# Side-chain swaps in a nanobody against a Trm112 family protein

The starting design was a 123-residue nanobody (VHH), modelled with all three CDR loops against a mostly loop-covered face of a Trm112 family protein from Gammaproteobacteria. All structures and binding outcomes described here were computed, not measured.

Target sequence: MDRKLLEILRCPITKQPLKLLDSTHLETLNRLISEGEMCWADGTAVTEPITEALVTDNQTTIYEVEDGIPVMLEDRSLAADLIFSQ

Starting nanobody: QVQLQESGGGLVQAGGSLRLSCAASGRSLSLYVIGWFRQAPGKEREFVTAINQIGTTTNYADSVKGRFTISRDNAKNTAYLQMNSLKPEDTAVYYCAGSHSPRMSDESKYYYWGQGTQVTVSS

Predicted structure:
């Protein structure tokens, strides 16, 4: 993920800056996905592991990065609460 | 943290209607599946209904189908439960709850809970 791009990216919902989700939180997210515990903001289940993700600085919202390209769509966002409540 | 607050409970005659509201603060309601649960005295809390984040999928317990309608207004950060044709057996404390899971009727997947609002249906 391009570091310069990260500096200018903003969450389309909250306008918060974004940072890379670290590997420990990404592992927690992928465990929850494997257990069927996560859905996208459009209500559909997340069925595939996520290999790279961004999180808002206020730790509310997660976006997937696919092949180095951030998917910055409101209906493809995830709530971060379970990831950071531990 | 999302905080949820129910309102609109009260006393109503059988056959009557009530509309409950669930107002969210601290986070956008659009991030959460919203469910309604109820607990009658001496009984376990039970699932009533739920609605996905964008309002396209709903789930209703059999006991309320055709009588209750869940909706949400994400612009107002509020979800609603319209209760029609109320029966004495609908008497309970009603809770609004938030989830991240597509398993909408599974109470164990709801991590954020309101304090509840009393609904009493007199015969």
């Amino acid at each position: 993920m391009d570091r310069k791009l990260l500096e200018i990216l903003r969450c389309p919902i909250t306008k918060q800056p974004l940072k890379l989700l670290d590997s420990t939180h990404l592992e927690t997210l992928n465990r929850l996905i494997s257990e069927g515990e996560m859905c996208w903001a459009d209500g559909t289940a997340v069925t595939e592991p996520i290999t790279e993700a961004l999180v808002t600085d206020n730790q509310t919202t997660i976006y997937e990065v696919e092949d180095g390209i951030p998917v910055m769509l409101e209906d493809r966002s995830l709530a971060a609460d379970l990831i950071f409540s531990q | 943290q999302v905080q949820l607050q129910e309102s609109g409970g009260g006393l109503v005659q059988a056959g009557g209607s009530l509309r409950l509201s669930c107002a969210a603060s601290g986070r956008s309601l659009s991030l959460y599946v919203i469910g309604w649960f109820r607990q009658a005295p001496g009984k376990e809390r039970e699932f009533v209904t739920a609605i996905n984040q964008i309002g396209t999928t709903t789930n209703y317990a059999d006991s309320v189908k055709g009588r209750f309608t869940i909706s949400r207004d994400n612009a107002k950060n509020t979800a609603y439960l319209q209760m029609n044709s109320l029966k004495p057996e609908d008497t309970a404390v009603y809770y609004c709850a938030g989830s991240h899971s597509p398993r909408m009727s599974d109470e164990s997947k709801y991590y954020y809970w309101g304090q509840g609002t009393q609904v009493t249906v007199s015969s």

Residues are numbered sequentially along each chain, not by an antibody scheme. In CDR1, R27 rested on target T60 and Y32 hydrogen-bonded to target D81. CDR2 lay along target W40 to G43. In CDR3, H100 paired backbones with target C39, R103 and K109 formed salt bridges with target E37, and Y111 and Y112 met the target helix at D81 and L82. Each mutant was made from the running best and compared with it.

## 1. R103K

R103 in CDR3 formed a salt bridge with target E37. With lysine there, the modelled interaction was essentially unchanged, and the starting design stayed. K103 lost the bridge and only grazed target E35 and G36, suggesting that this ion pair contributed little.

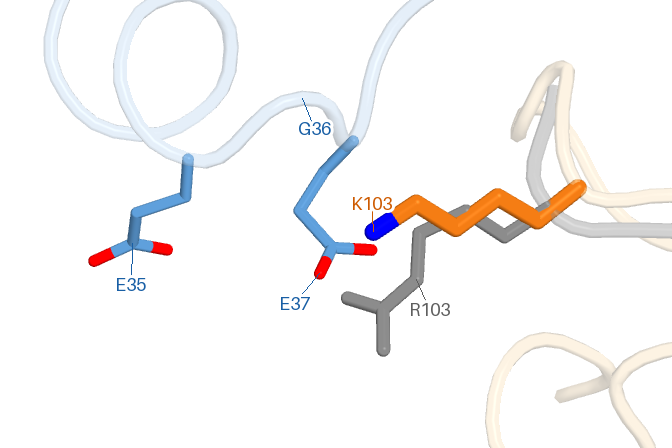
R103K near target E35, G36 and E37, with the old side chain gray, the new one orange and target residues blue. The close-ups each come from a single predicted structure, whose polar contacts are dashed; some don't hold up in repeat predictions, and the text doesn't count them.

## 2. L31D+Q53R+Y111H

L31 in CDR1 brushed target T60, T61, S77 and A79. Q53 in CDR2 touched target A41 and hydrogen-bonded to the W40 backbone, while Y111 in CDR3 leaned on target L82. The predicted effect was negative. The mutant could not be placed reliably, leaving the three swaps' contributions unresolved.

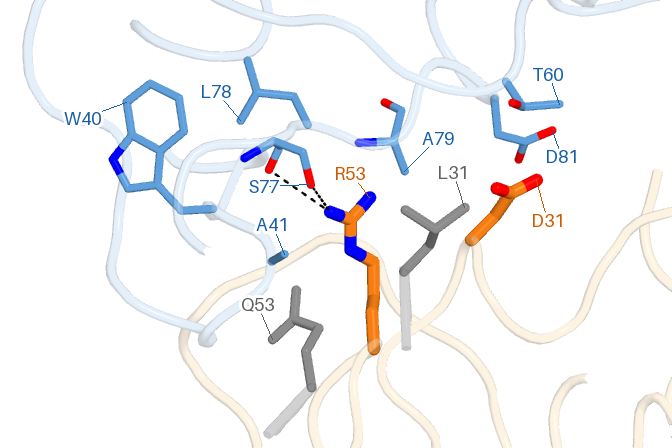
Q53R and L31D with target W40, A41, T60, S77 to A79 and D81.

## 3. H100V+S101T+Y112I

In CDR3, H100 paired backbones with target C39 and contacted A79, D81 and L82. S101 lay against target E37, and Y112 hydrogen-bonded to target D81. The modelled interaction became much stronger, making this mutant the running best.

V100 kept the backbone pairing and met target M38, while T101 and I112 made only light contact. Binder Y32, P102 and Y111 gained contacts with target A79, M38 and D81, respectively. Smaller side chains at 100 and 112 may have let their neighbours settle closer, although no swap was tested alone.

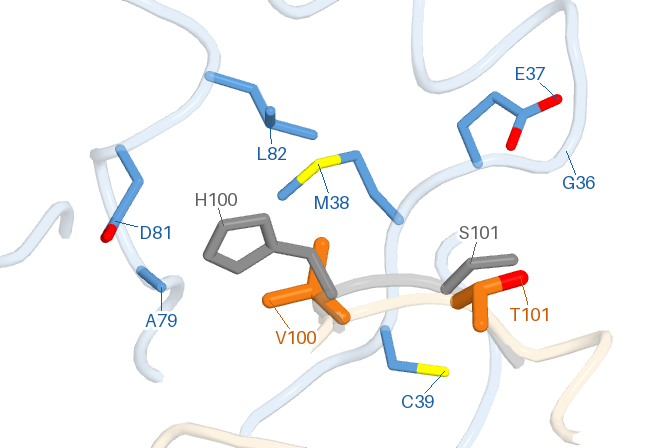
H100V and S101T with target G36 to C39, A79, D81 and L82.

## 4. Y111N

Y111 now lay across target D81 and L82. Asparagine in its place had a strongly negative predicted effect, and no dependable binding pose emerged. A small amide probably could not cover this helix as a flat ring did.

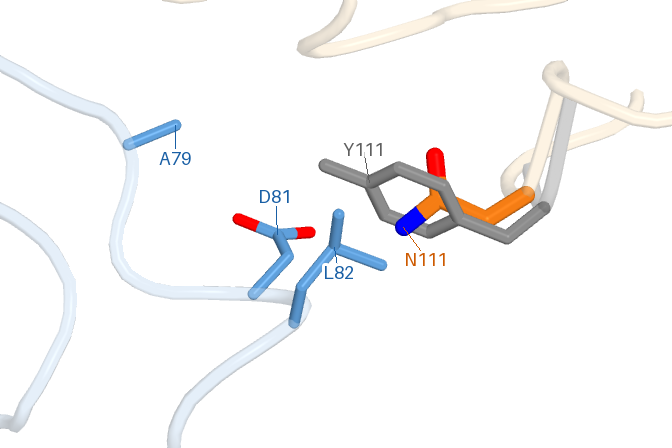
Y111N beside target A79, D81 and L82.

## 5. T101R

T101 in CDR3 only skimmed target E37 and C39. The swap to arginine left the modelled interaction far weaker and the pose uncertain. Despite the nearby acid, there was probably too little room for a long side chain beside the backbone pairing.

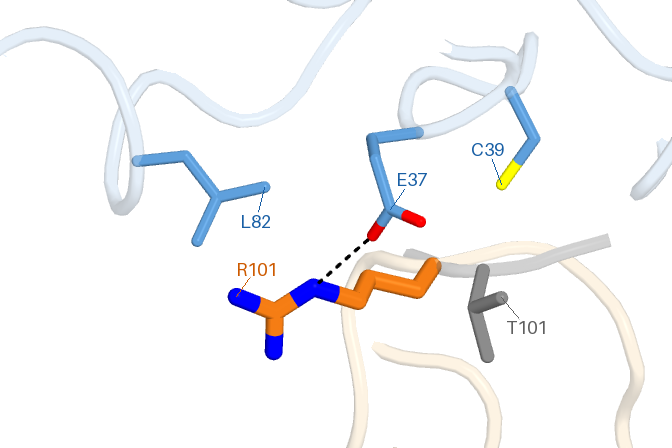
T101R with target E37, C39 and L82.

## 6. S30M+V100F

S30 in CDR1 lightly touched target A41 and E74, and V100 contacted target M38 while pairing with C39. The predicted effect of enlarging both was strongly negative, with no trustworthy placement. Phenylalanine may have crowded the centre of the interface, but M30 could also have contributed.

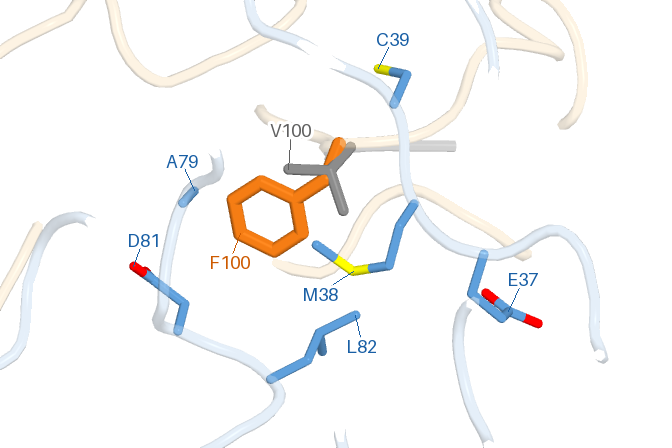
V100F with target E37 to C39, A79, D81 and L82.

## 7. Q53R

Q53 still touched target A41 and hydrogen-bonded to the W40 backbone. Arginine alone strengthened the modelled interaction, and the mutant became the running best.

R53 paired backbones with target A41 and hydrogen-bonded to the E74 and S77 backbones and the S77 side chain. Binder S30 and N52 gained hydrogen bonds to target E74 and the D42 backbone, respectively, while P102 left target M38. Arginine's reach and hydrogen-bond donors likely suited this oxygen-rich loop. The loss in mutant 2 therefore probably came from its other swaps.

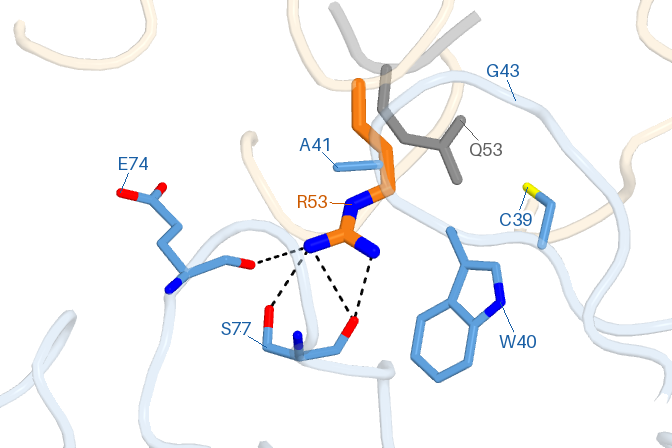
Q53R with target C39 to A41, G43, E74 and S77.

## 8. Y32L+V100M+Y111L

Y32 in CDR1 covered target A79 and D81 and hydrogen-bonded to the latter. V100 sat at target M38 and C39, and Y111 at D81 and L82. The modelled interaction weakened sharply, and no credible pose was found. Removing both rings around target D81 was a plausible cause, though inseparable from the longer side chain at 100.

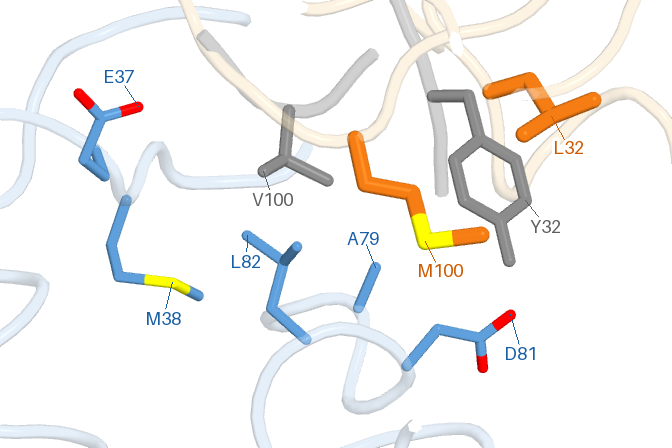
V100M and Y32L with target E37, M38, A79, D81 and L82.

## 9. Y32F+T57S

Y32 donated its hydrogen bond to target D81, whereas T57 in CDR2 just reached target D42. These conservative swaps had a large negative predicted effect.

F32 still touched target D81 but lost the hydrogen bond and the A79 contact, and S57 made no lasting contact. CDR1 also loosened at R27, S30 and L31, despite new CDR3 contacts. The tyrosine hydroxyl probably helped anchor CDR1, although T57S was not ruled out.

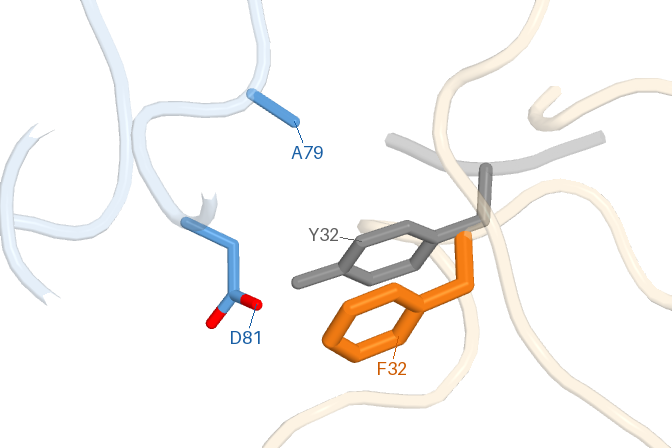
Y32F beside target A79 and D81.

## 10. S28D+N52D

S28 in CDR1 grazed target I13, and N52 in CDR2 lay on target D42, hydrogen-bonding to its backbone. With two aspartates, the modelled interaction was much weaker.

D28 had no persistent contact, and D52 stayed against target D42 without the hydrogen bond. Binder I54 and T57 found new contacts, but R27, S30 and L31 lost theirs. Repulsion from the acidic target surface was a likely factor.

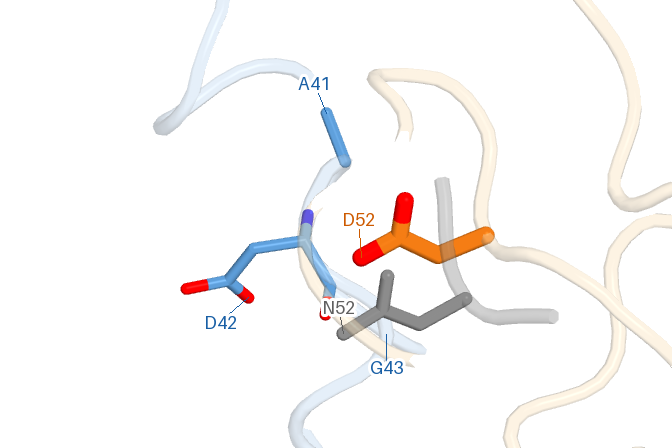
N52D with target A41, D42 and G43.

## 11. S28L+N52L+T57K

S28 and T57 made marginal contacts with target I13 and D42, respectively, and N52 bonded to the D42 backbone. The predicted effect was negative.

L28 reached target I13 and T14, L52 shifted to G43, and K57 found no stable partner. Binder Y111 gained a hydrogen bond to target D81, but R53 lost its bonds to the A41 and E74 backbones. As in mutant 10, removing the amide at 52 may have unsettled CDR2.

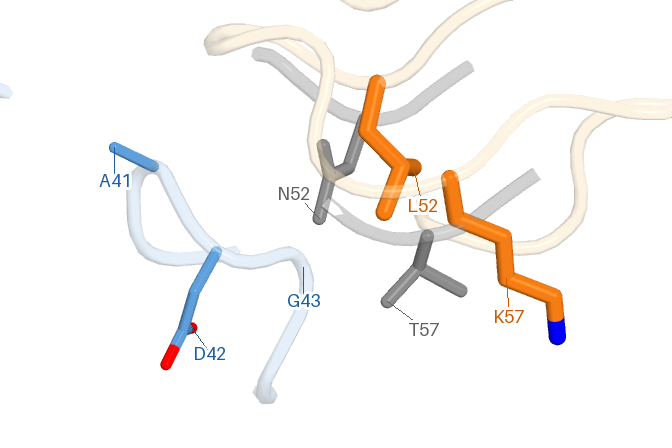
N52L and T57K with target A41, D42 and G43.

## 12. V100H+T101S+Y111K

V100 met target M38 and C39, T101 skimmed E37 and C39, and Y111 covered D81 and L82. Restoring the original residues at 100 and 101 while adding lysine at 111 greatly weakened the modelled interaction.

H100 touched target D81 and L82 without pairing with C39, S101 resembled T101, and K111 did not engage the target. Several CDR1 contacts also vanished. The lost ring at 111 and the lost backbone pairing were both plausible causes.

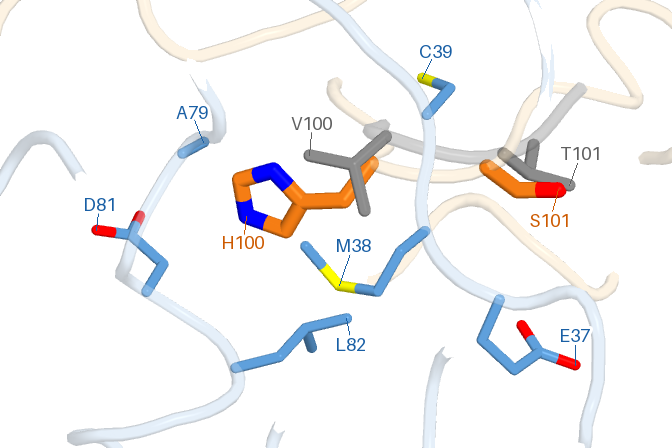
V100H and T101S with target E37 to C39, A79, D81 and L82.

## 13. S30V+I54L

S30 hydrogen-bonded to target E74, while I54 in CDR2 lay on target A41 and D42 and paired backbones with A41. The predicted effect was neutral, so the running best was retained. L54 reproduced the isoleucine contacts, and V30 rested against target I13 and E74, perhaps offsetting the lost hydrogen bond.

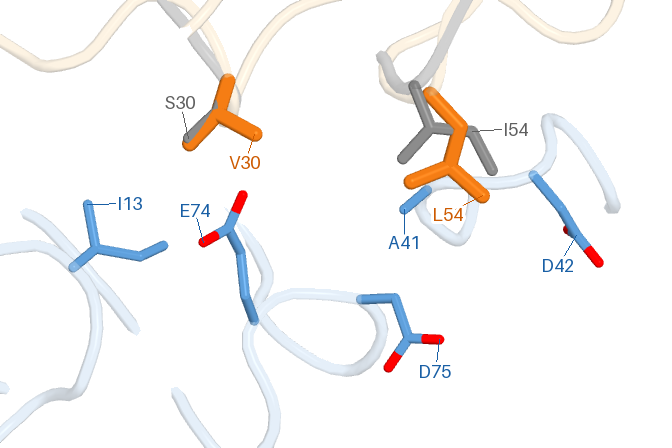
I54L and S30V with target I13, A41, D42, E74 and D75.

## 14. T101S+Y111H

T101 lightly contacted target E37 and C39, and Y111 spanned D81 and L82. The predicted effect was positive, and this mutant took over as the running best.

H111 kept the helix contacts and added a hydrogen bond to target D81, while S101 remained peripheral. Binder V100 gained target L82, and R103 lost a bond to the target G36 backbone. Histidine's combination of a ring and a hydrogen-bond donor was the likelier explanation, though the swaps were not separated.

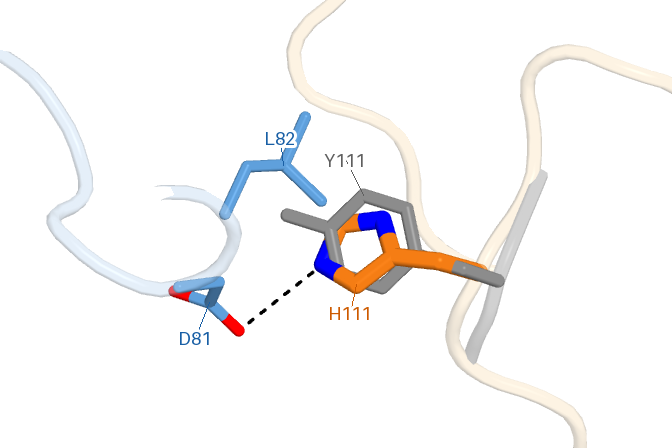
Y111H beside target D81 and L82.

## 15. L31Q+V33T+I112F

In CDR1, L31 rested on target A79 and V33 brushed C39. I112 in CDR3 just reached target D81. The modelled interaction came out far weaker.

Q31 hydrogen-bonded to target T61 and the T60 backbone, and T33 had no consistent contact. F112 pressed against target D81, which binder H111 no longer engaged. The new ring may have displaced the histidine, and the polar CDR1 swaps may have cost hydrophobic contact.

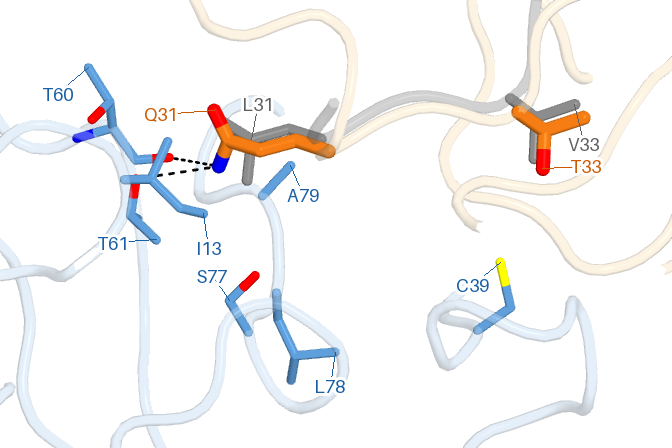
L31Q and V33T with target I13, C39, T60, T61 and S77 to A79.

## 16. S30N+L31D+H111N

S30 bonded to target E74, L31 lay on A79, and H111 engaged D81 and L82. A strongly negative predicted effect followed, with no reliable pose. Asparagine at 111 had already been costly alone, and aspartate at 31, shared with mutant 2, probably suited this acidic face poorly.

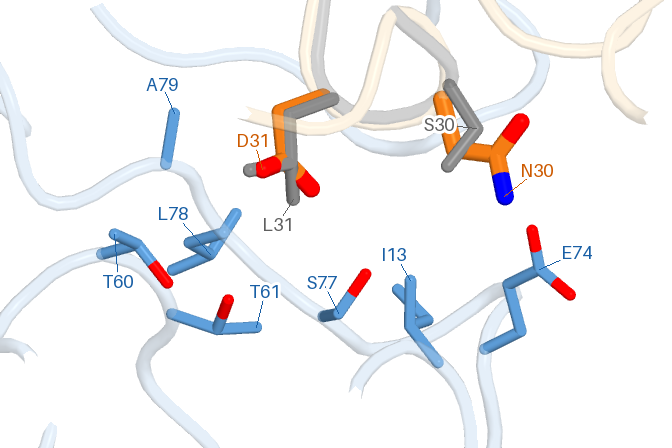
L31D and S30N, laid onto the earlier design's pose, with target I13, T60, T61, E74 and S77 to A79.

## 17. L31I+T57S+P102I

L31 contacted target A79, T57 grazed D42, and P102 in CDR3 nestled against C39 and A45. The modelled interaction became much weaker, and the mutant could not be positioned with confidence. Proline may have held CDR3 in shape, but the other swaps could share responsibility.

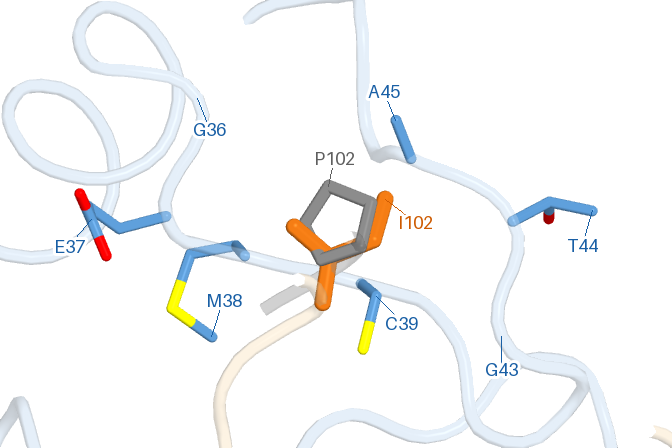
P102I with target G36 to C39 and G43 to A45.

## What the predictions favor

The best design overall was mutant 14, carrying Q53R+H100V+Y111H+Y112I, with position 101 back at serine. Its interface was confidently modelled, and its predicted interaction was much stronger than that of the starting design.

Final nanobody: QVQLQESGGGLVQAGGSLRLSCAASGRSLSLYVIGWFRQAPGKEREFVTAINRIGTTTNYADSVKGRFTISRDNAKNTAYLQMNSLKPEDTAVYYCAGSVSPRMSDESKYHIWGQGTQVTVSS

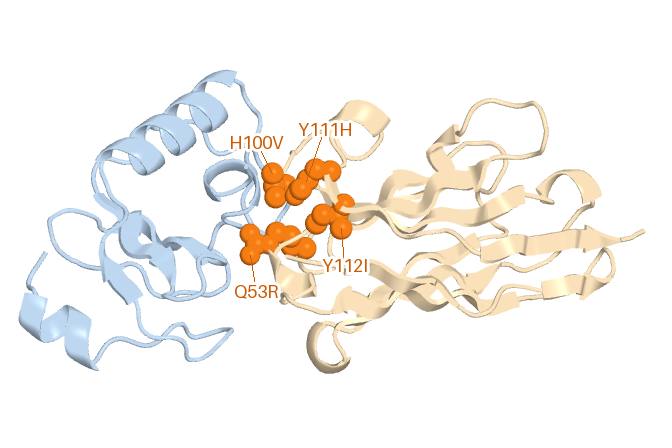
The final complex, with the target pale blue, the binder pale orange and side chains that differ from the start as orange spheres.

At target D81 and L82, the predictions favored hydrogen-bonding rings: tyrosine at binder position 32 and histidine or tyrosine at 111. These were flanked by leucine at 31, on target A79, and isoleucine at 112. Along target C39 to D42, they favored compact valine at 100, serine or threonine at 101, proline at 102 and asparagine at 52. Arginine at 53 linked this stretch to the target loop at E74 and S77. Binder positions 30, 54 and 103 tolerated modest swaps.

The clearest things to avoid were arginine at 101 and asparagine at 111, each tested alone. Combined swaps also argued against added acids in CDR1 or CDR2, larger residues at 100, and losing the hydroxyl at 32 or the ring at 111.